A nanobody against TOL_0841, one round at a time

An arginine stands out from a strand on the surface of TOL_0841, a UPF0102 protein from Gammaproteobacteria. Its long side chain offers both a flank to rest against and a charged tip for hydrogen bonding, and the nanobody followed here uses both. All structures and binding outcomes below are computational predictions, not measured in any experiment.

The target sequence is: MWIPRNKAKSSASKGKTGDSSHRAAGERRELDAEEWLIQRGFVPITRNYRTRGGEIDLIMRDADTLVFVEVRYRKTTEHGTGAETITYHKQQRLRRAALHYLQKHFGSREPPCRFDVMSGTGDPVIFEWISNAF

The starting nanobody is: QLQLVESGGGLVQAGGSMRLSCAASGTIDNYAMGWHRQAPGKQRELVARIYKSYTFYDDSVKGRFTISRDNTKNTVYLQMNSLKVEDTAVYYCAALTRDPSDDGGGFHTYWGQGTQVTVSS

Modelled complex:
């Protein structure tokens, strides 16, 4: 009766500021991941690169390598190795967005590049960095 | 074309201190500025980098070296304390672009000519 105000609770986490608070939380985690990588010597290029075919959370450079980063977050670690799996469909969307970025900014040049995953858990967030994830 | 000129290198005894300077020919605000070093027979390695208020240090220098920048002078510094013989190297200033242009720019690294730091025992 009292406790399951699911619409109010769901609307509170997604509701009033559901989209804005969810987007702000997602942007916060992307900023946290960016900072984590900067503290490991990465140079930030852009965030939230969006195309018609997909989007990339972070684009960074690691020395001369262009790194496309997917940022993921989970509240708990009870999901065993939950940080490691990106669906095939998501991988293809990331690859399409990366190809778009390369064509736009590098033309016919092909810099070394890779896809990394930053998997965050908990609060305060703890990141697991998976280099060359796919 | 950004030009970088290092200064401040030389001979110092172990345990001593030294400050390197890197003067840029233009605005450094949008660059990630860094110091790299190359010891004889080794590959060039990143020592420290600064971007806005964020800093990175290699584990071998953490707590001993401090990178800083003065955007009004377009200058980056490396304060090196508690120097060890293993810190002997040529030190290079680097400026890394982060915003490739649409016109085939892509990201690039500008390098200085380097300054020798020799730490004697």
């Amino acid at each position: 009766m009292w406790i399951p105000r699911n619409k109010a609770k769901s609307s509170a986490s997604k509701g009033k500021t559901g989209d804005s608070s969810h987007r702000a939380a997602g942007e916060r985690r992307e900023l946290d991941a960016e900072e984590w990588l900067i503290q490991r010597g990465f140079v930030p290029i852009t965030r939230n690169y969006r195309t018609r075919g997909g989007e990339i959370d972070l684009i960074m450079r690691d020395a001369d390598t262009l790194v496309f980063v997917e940022v993921r977050y989970r509240k708990t670690t009870e999901h065993g190795t939950g940080a490691e799996t990106i669906t095939y469909h998501k991988q293809q969307r990331l690859r399409r967005a990366a190809l778009h970025y390369l064509q736009k900014h590098f033309g016919s040049r092909e810099p070394p590049c890779r896809f990394d995953v930053m998997s965050g858990t908990g609060d305060p967030v703890i990141f697991e960095w998976i280099s060359n994830a796919f | 074309q950004l030009q970088l000129v290092e200064s401040g290198g030389g001979l110092v005894q172990a345990g001593g201190s030294m400050r390197l300077s890197c003067a840029a020919s233009g605005t450094i605000d949008n660059y990630a500025m860094g110091w790299h070093r190359q010891a004889p027979g080794k590959q060039r390695e990143l020592v420290a980098r600064i971007y806005k208020s964020y800093t990175f240090y290699d584990d071998s220098v953490k707590g001993r070296f401090t990178i800083s920048r003065d955007n009004t002078k377009n200058t980056v510094y490396l304060q090196m304390n508690s120097l060890k013989v293993e810190d002997t190297a040529v030190y290079y200033c680097a400026a890394l672009t982060r915003d490739p242009s649409d016109d085939g720019g892509g990201f690039h690294t500008y390098w200085g000519q380097g300054t020798q730091v020799t730490v004697s025992s």

Residues are numbered sequentially along each chain, without an antibody scheme, and the arginine is target R61. In the binder's CDR3 loop, L96 leans on it, while T109 and the backbones of T97 and H108 form hydrogen bonds with it. Binder F107 lies between it and target I45 and L66.

Nearby runs target G41 to P44, met by binder A32 from CDR1, R49 and Y51 from CDR2, and R98 from CDR3. Binder Y54 and F56, also in CDR2, cover the end of a target helix. Each round is compared with the parent sequence, meaning the best design so far.

Round 1 makes the replacement R98L, and the modelled interaction gets much weaker. The binder's arginine forms a hydrogen bond with the backbone of target P44, whereas the leucine variant has no reliable placement on the target. A hydrocarbon side chain cannot supply that bond, which may explain the loss.

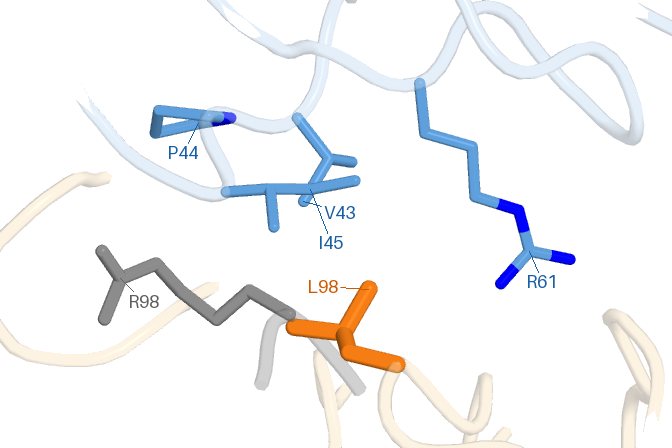
R98L beside target V43, P44, I45 and R61, with the old side chain in gray, the new one in orange and target residues in blue. In every panel, a dashed line is a polar contact in that particular model; the text follows the consensus of the predictions, so the two can differ.

Round 2 pairs Y54D with F56W, giving a far weaker modelled interaction. In the parent sequence, Y54 rests on target E35 and I38, and F56 on target R40 and G41. The variant's position is uncertain. Aspartate could be repelled by E35 and tryptophan could be too bulky, but their effects cannot be separated.

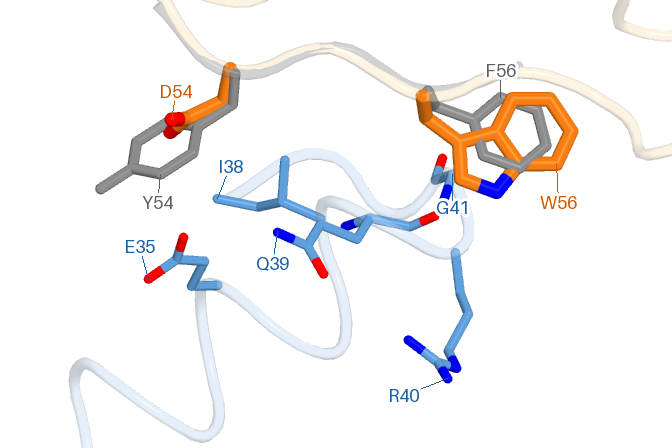
Y54D and F56W laid onto the earlier design's pose, near target E35, I38, R40 and G41.

With R98E in round 3, the modelled interaction weakens sharply. No dependable complex emerges. A charged glutamate cannot donate a hydrogen bond, so it is probably a poor partner for the backbone oxygen of target P44.

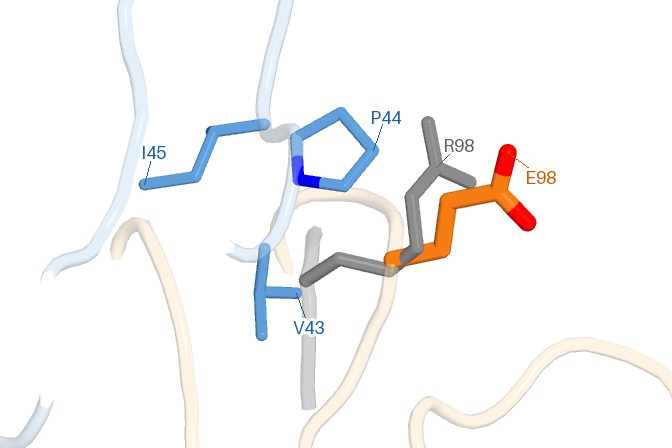
R98E next to target V43, P44 and I45.

Round 4 tries F56Y, and the modelled interaction stays about the same. Tyrosine keeps the contacts with target R40 and G41 and adds Q39, while binder R98 picks up target V43. The extra contact brings no clear predicted benefit, so phenylalanine stays.

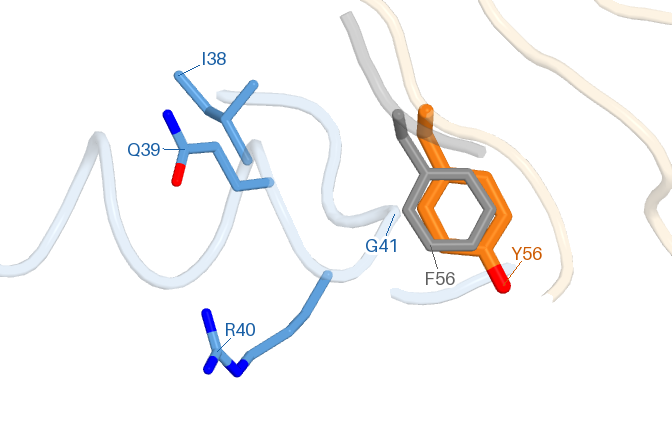
F56Y with target I38, Q39, R40 and G41.

In round 5, R98D makes the modelled interaction weaker. Aspartate, like glutamate, lacks a donor for the backbone of target P44. This variant cannot be placed with confidence either, so contacts do not explain why its setback is smaller.

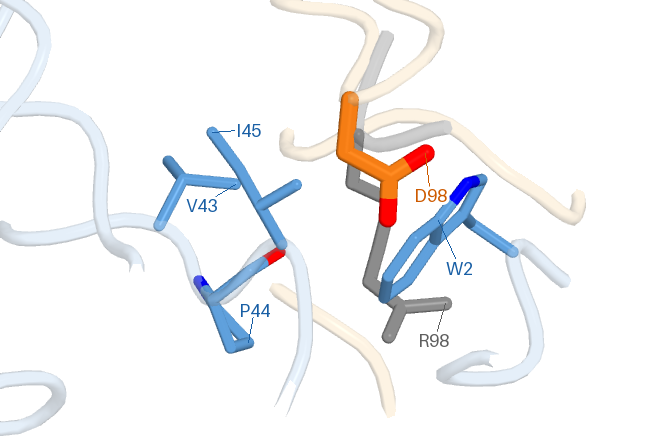
R98D near target W2, V43, P44 and I45.

Round 6 brings F107L, and the modelled interaction gets much stronger. Leucine keeps the phenylalanine's contacts with target I45 and R61 and trades target L66 for F106. Elsewhere, binder R98 meets target V43, and binder T109 gains a hydrogen bond to target D64. A smaller, branched side chain may fit this largely hydrophobic patch better and let its neighbours settle. The variant becomes the parent sequence.

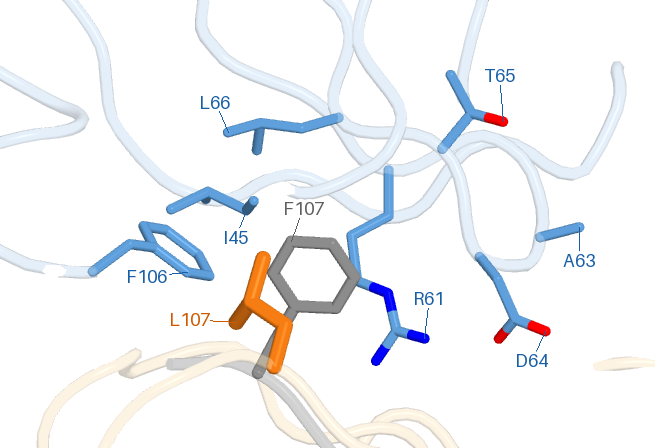
F107L among target I45, R61, D64, L66 and F106.

Y51R, in round 7, leaves the modelled interaction far weaker. The binder's tyrosine lies against target P44, and with arginine there is no convincing bound arrangement. Aromatic rings often pair well with proline, and a flexible, charged chain probably cannot offer the same face.

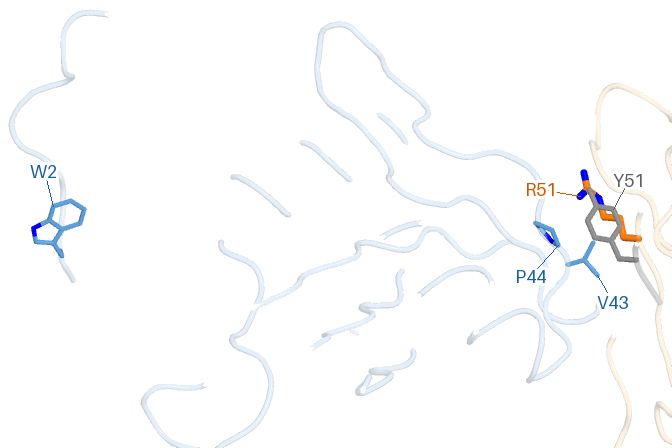
Y51R alongside target W2, V43 and P44.

Round 8 tests L107D, which greatly weakens the modelled interaction. Leucine sits against target I45, R61 and F106, but the aspartate variant finds no trustworthy pose. Although R61 offers an opposite charge, burying a carboxylate among hydrophobic neighbours likely costs more than any attraction returns.

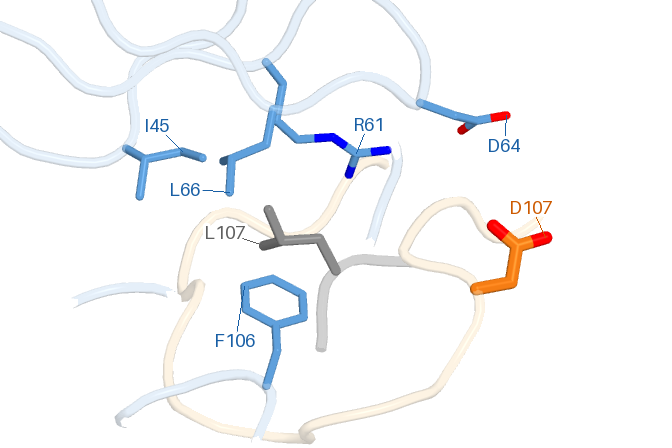
L107D laid onto the earlier design's pose, with target I45, R61, L66 and F106.

In round 9 the replacement is R49Y, and the modelled interaction becomes much weaker. The binder's arginine lies along target V43 and forms a hydrogen bond with the backbone of target G41. How the variant would sit is unclear, but a rigid tyrosine may be unable to reach the same backbone oxygen.

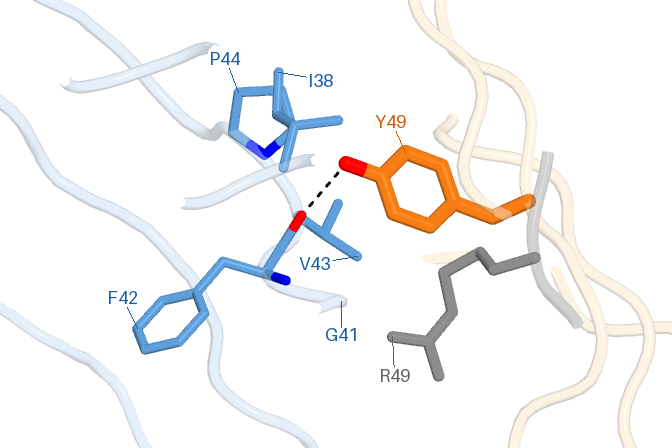
R49Y near target I38, G41, F42, V43 and P44.

Round 10 combines S53K and F56M, and the modelled interaction strengthens. Binder position 53 makes no lasting contact with the target as either serine or lysine. Methionine covers target R40 and G41 as phenylalanine does, perhaps following the end of the helix more closely because it can bend. Neither replacement is tested alone, and both enter the parent sequence.

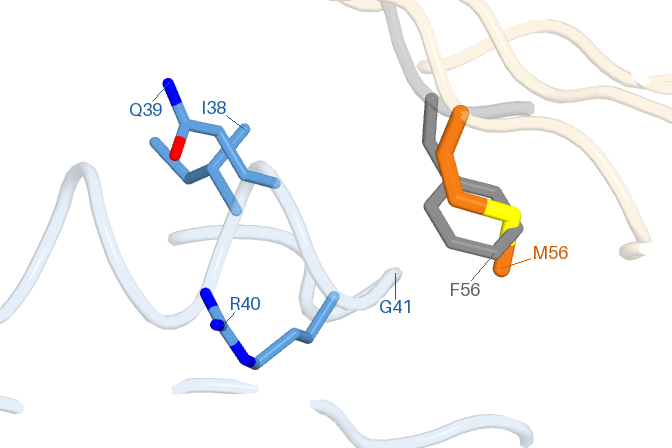
F56M beside target I38, Q39, R40 and G41.

Round 11 follows with M56Y, for a weaker modelled interaction. Both side chains touch target R40 and G41, so the contacts do not account for the difference. With binder K53 held constant, however, methionine is predicted to suit this position better than tyrosine, and it stays.

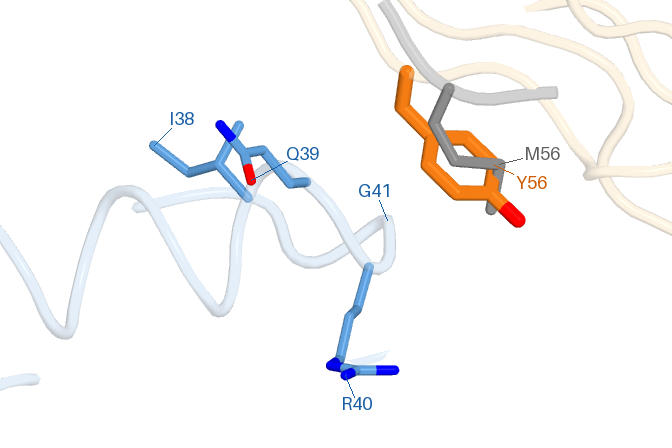
M56Y against target I38, Q39, R40 and G41.

With R98H in round 12, the modelled interaction gets stronger. Histidine no longer rests against target P44 as arginine does, but it keeps the hydrogen bond to that residue's backbone and the contact with target V43. Binder Y51 now reaches V43 too. Histidine and arginine can both donate a side-chain hydrogen bond, unlike leucine or the charged acids, which suggests that a donor matters more here than length. H98 is carried forward.

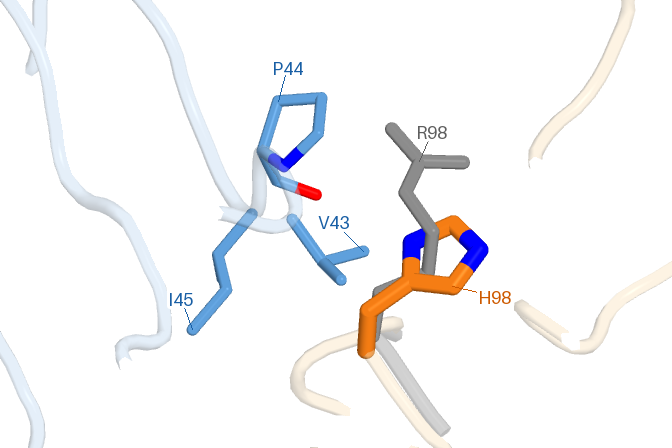
R98H with target V43, P44 and I45.

Round 13 introduces G105L and G106W into CDR3, and the modelled interaction is far weaker. In the parent sequence, G105 only grazes target H105 and F106, and G106 brushes target I45 and R61. The new leucine finds no consistent partner, while the tryptophan presses against target I45, L66, Y101 and F106.

The binder also shifts. Its T55 backbone gains a hydrogen bond to target Q39, but its Y51 leaves target V43, its H98 loses the bond to target P44, and its L107 backbone loses a bond to target R61. The added bulk seems to win local contact at the expense of the wider fit, though neither replacement can be blamed alone.

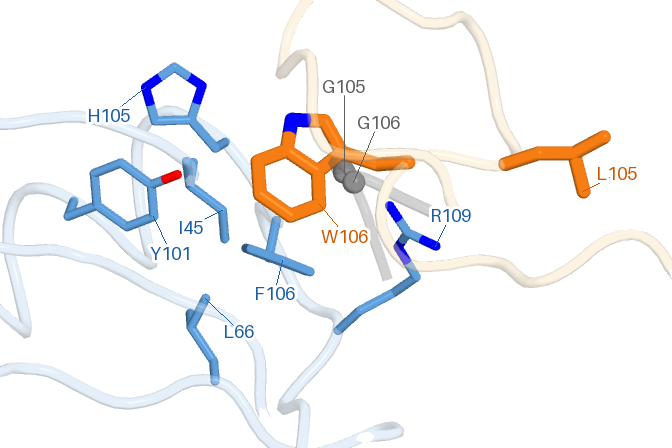
G105L and G106W with target I45, L66, Y101, H105 and F106.

H108Y is the replacement in round 14, and it weakens the modelled interaction considerably. The backbone hydrogen bond to target R61 is present with either residue, so the contacts leave this result unexplained.

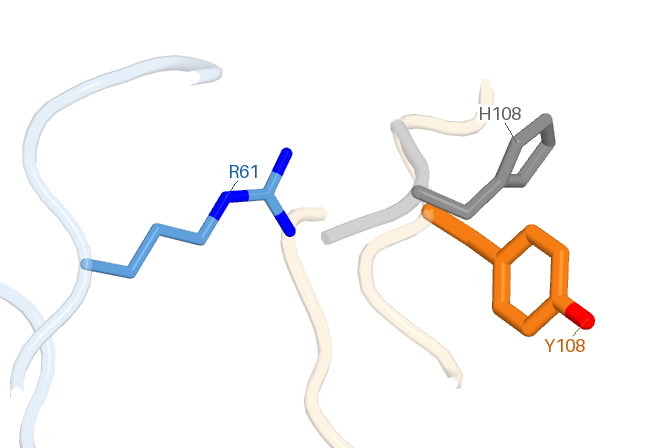
H108Y next to target R61.

Round 15 tries G105D, and the modelled interaction comes out much weaker. Glycine's light touch on target H105 and F106 gives way to no stable contact, and the binder moves. Its P100 meets target F106, but its Y54 leaves target E35, and its H98 loses both target V43 and the bond to P44. Together with round 13, this suggests that the loop needs glycine's small size or backbone freedom at position 105.

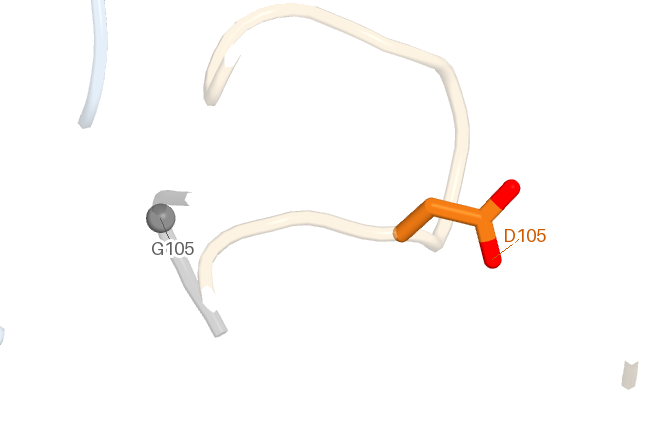
G105D with the old binder laid onto the new pose and no target residue close enough to be drawn.

In round 16, H98P and H108K together make the modelled interaction far weaker. In the parent sequence, H98 bonds to the backbone of target P44 and the H108 backbone bonds to target R61, while the variant has no well-defined placement. Proline removes a donor and constrains the loop, and lysine may bring positive charge near R61. Either or both could be responsible.

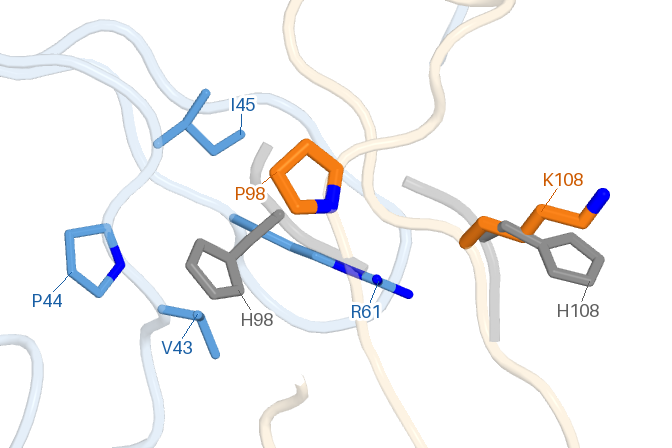
H98P and H108K laid onto the earlier design's pose, near target V43, P44, I45 and R61.

The best design of the series is the one from round 12, carrying S53K, F56M, R98H and F107L. Its modelled interaction is much stronger than that of the starting nanobody, and its interface is predicted with confidence.

Its sequence is: QLQLVESGGGLVQAGGSMRLSCAASGTIDNYAMGWHRQAPGKQRELVARIYKKYTMYDDSVKGRFTISRDNTKNTVYLQMNSLKVEDTAVYYCAALTHDPSDDGGGLHTYWGQGTQVTVSS

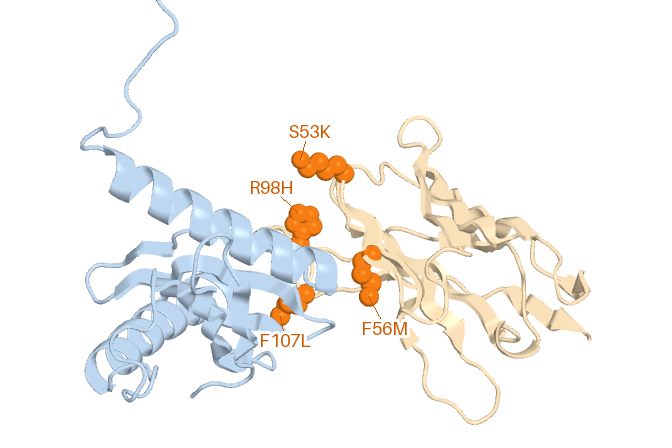
The whole final complex, with the target in pale blue, the binder in pale orange and the side chains that differ from the start as orange spheres.

Against this target, the predictions favor a binder that surrounds R61, using L96 for packing and T109 and the backbones of residues 97, 107 and 108 for hydrogen bonds. They prefer a medium-sized hydrophobic side chain at binder position 107, where leucine ends up against target R61, L66, F106 and P111, with binder P100 covering target I45 and H105.

Along the target's exposed backbone, they favor hydrogen-bond donors: arginine at binder position 49 for target G41, and histidine, ahead of arginine, at 98 for target P44. Binder A32 and the aromatic Y51 cover target V43, and binder Y54 rests on target E35 and I38. Flexible methionine is preferred to tyrosine at binder position 56, beside target G41.

The predictions argue against acidic residues at binder positions 98, 105 and 107, against giving up the ring at 51 or the arginine at 49, and against filling the CDR3 glycine pair with bulky side chains. They also favor keeping histidine at 108, even though its hydrogen bond to the target comes from the backbone.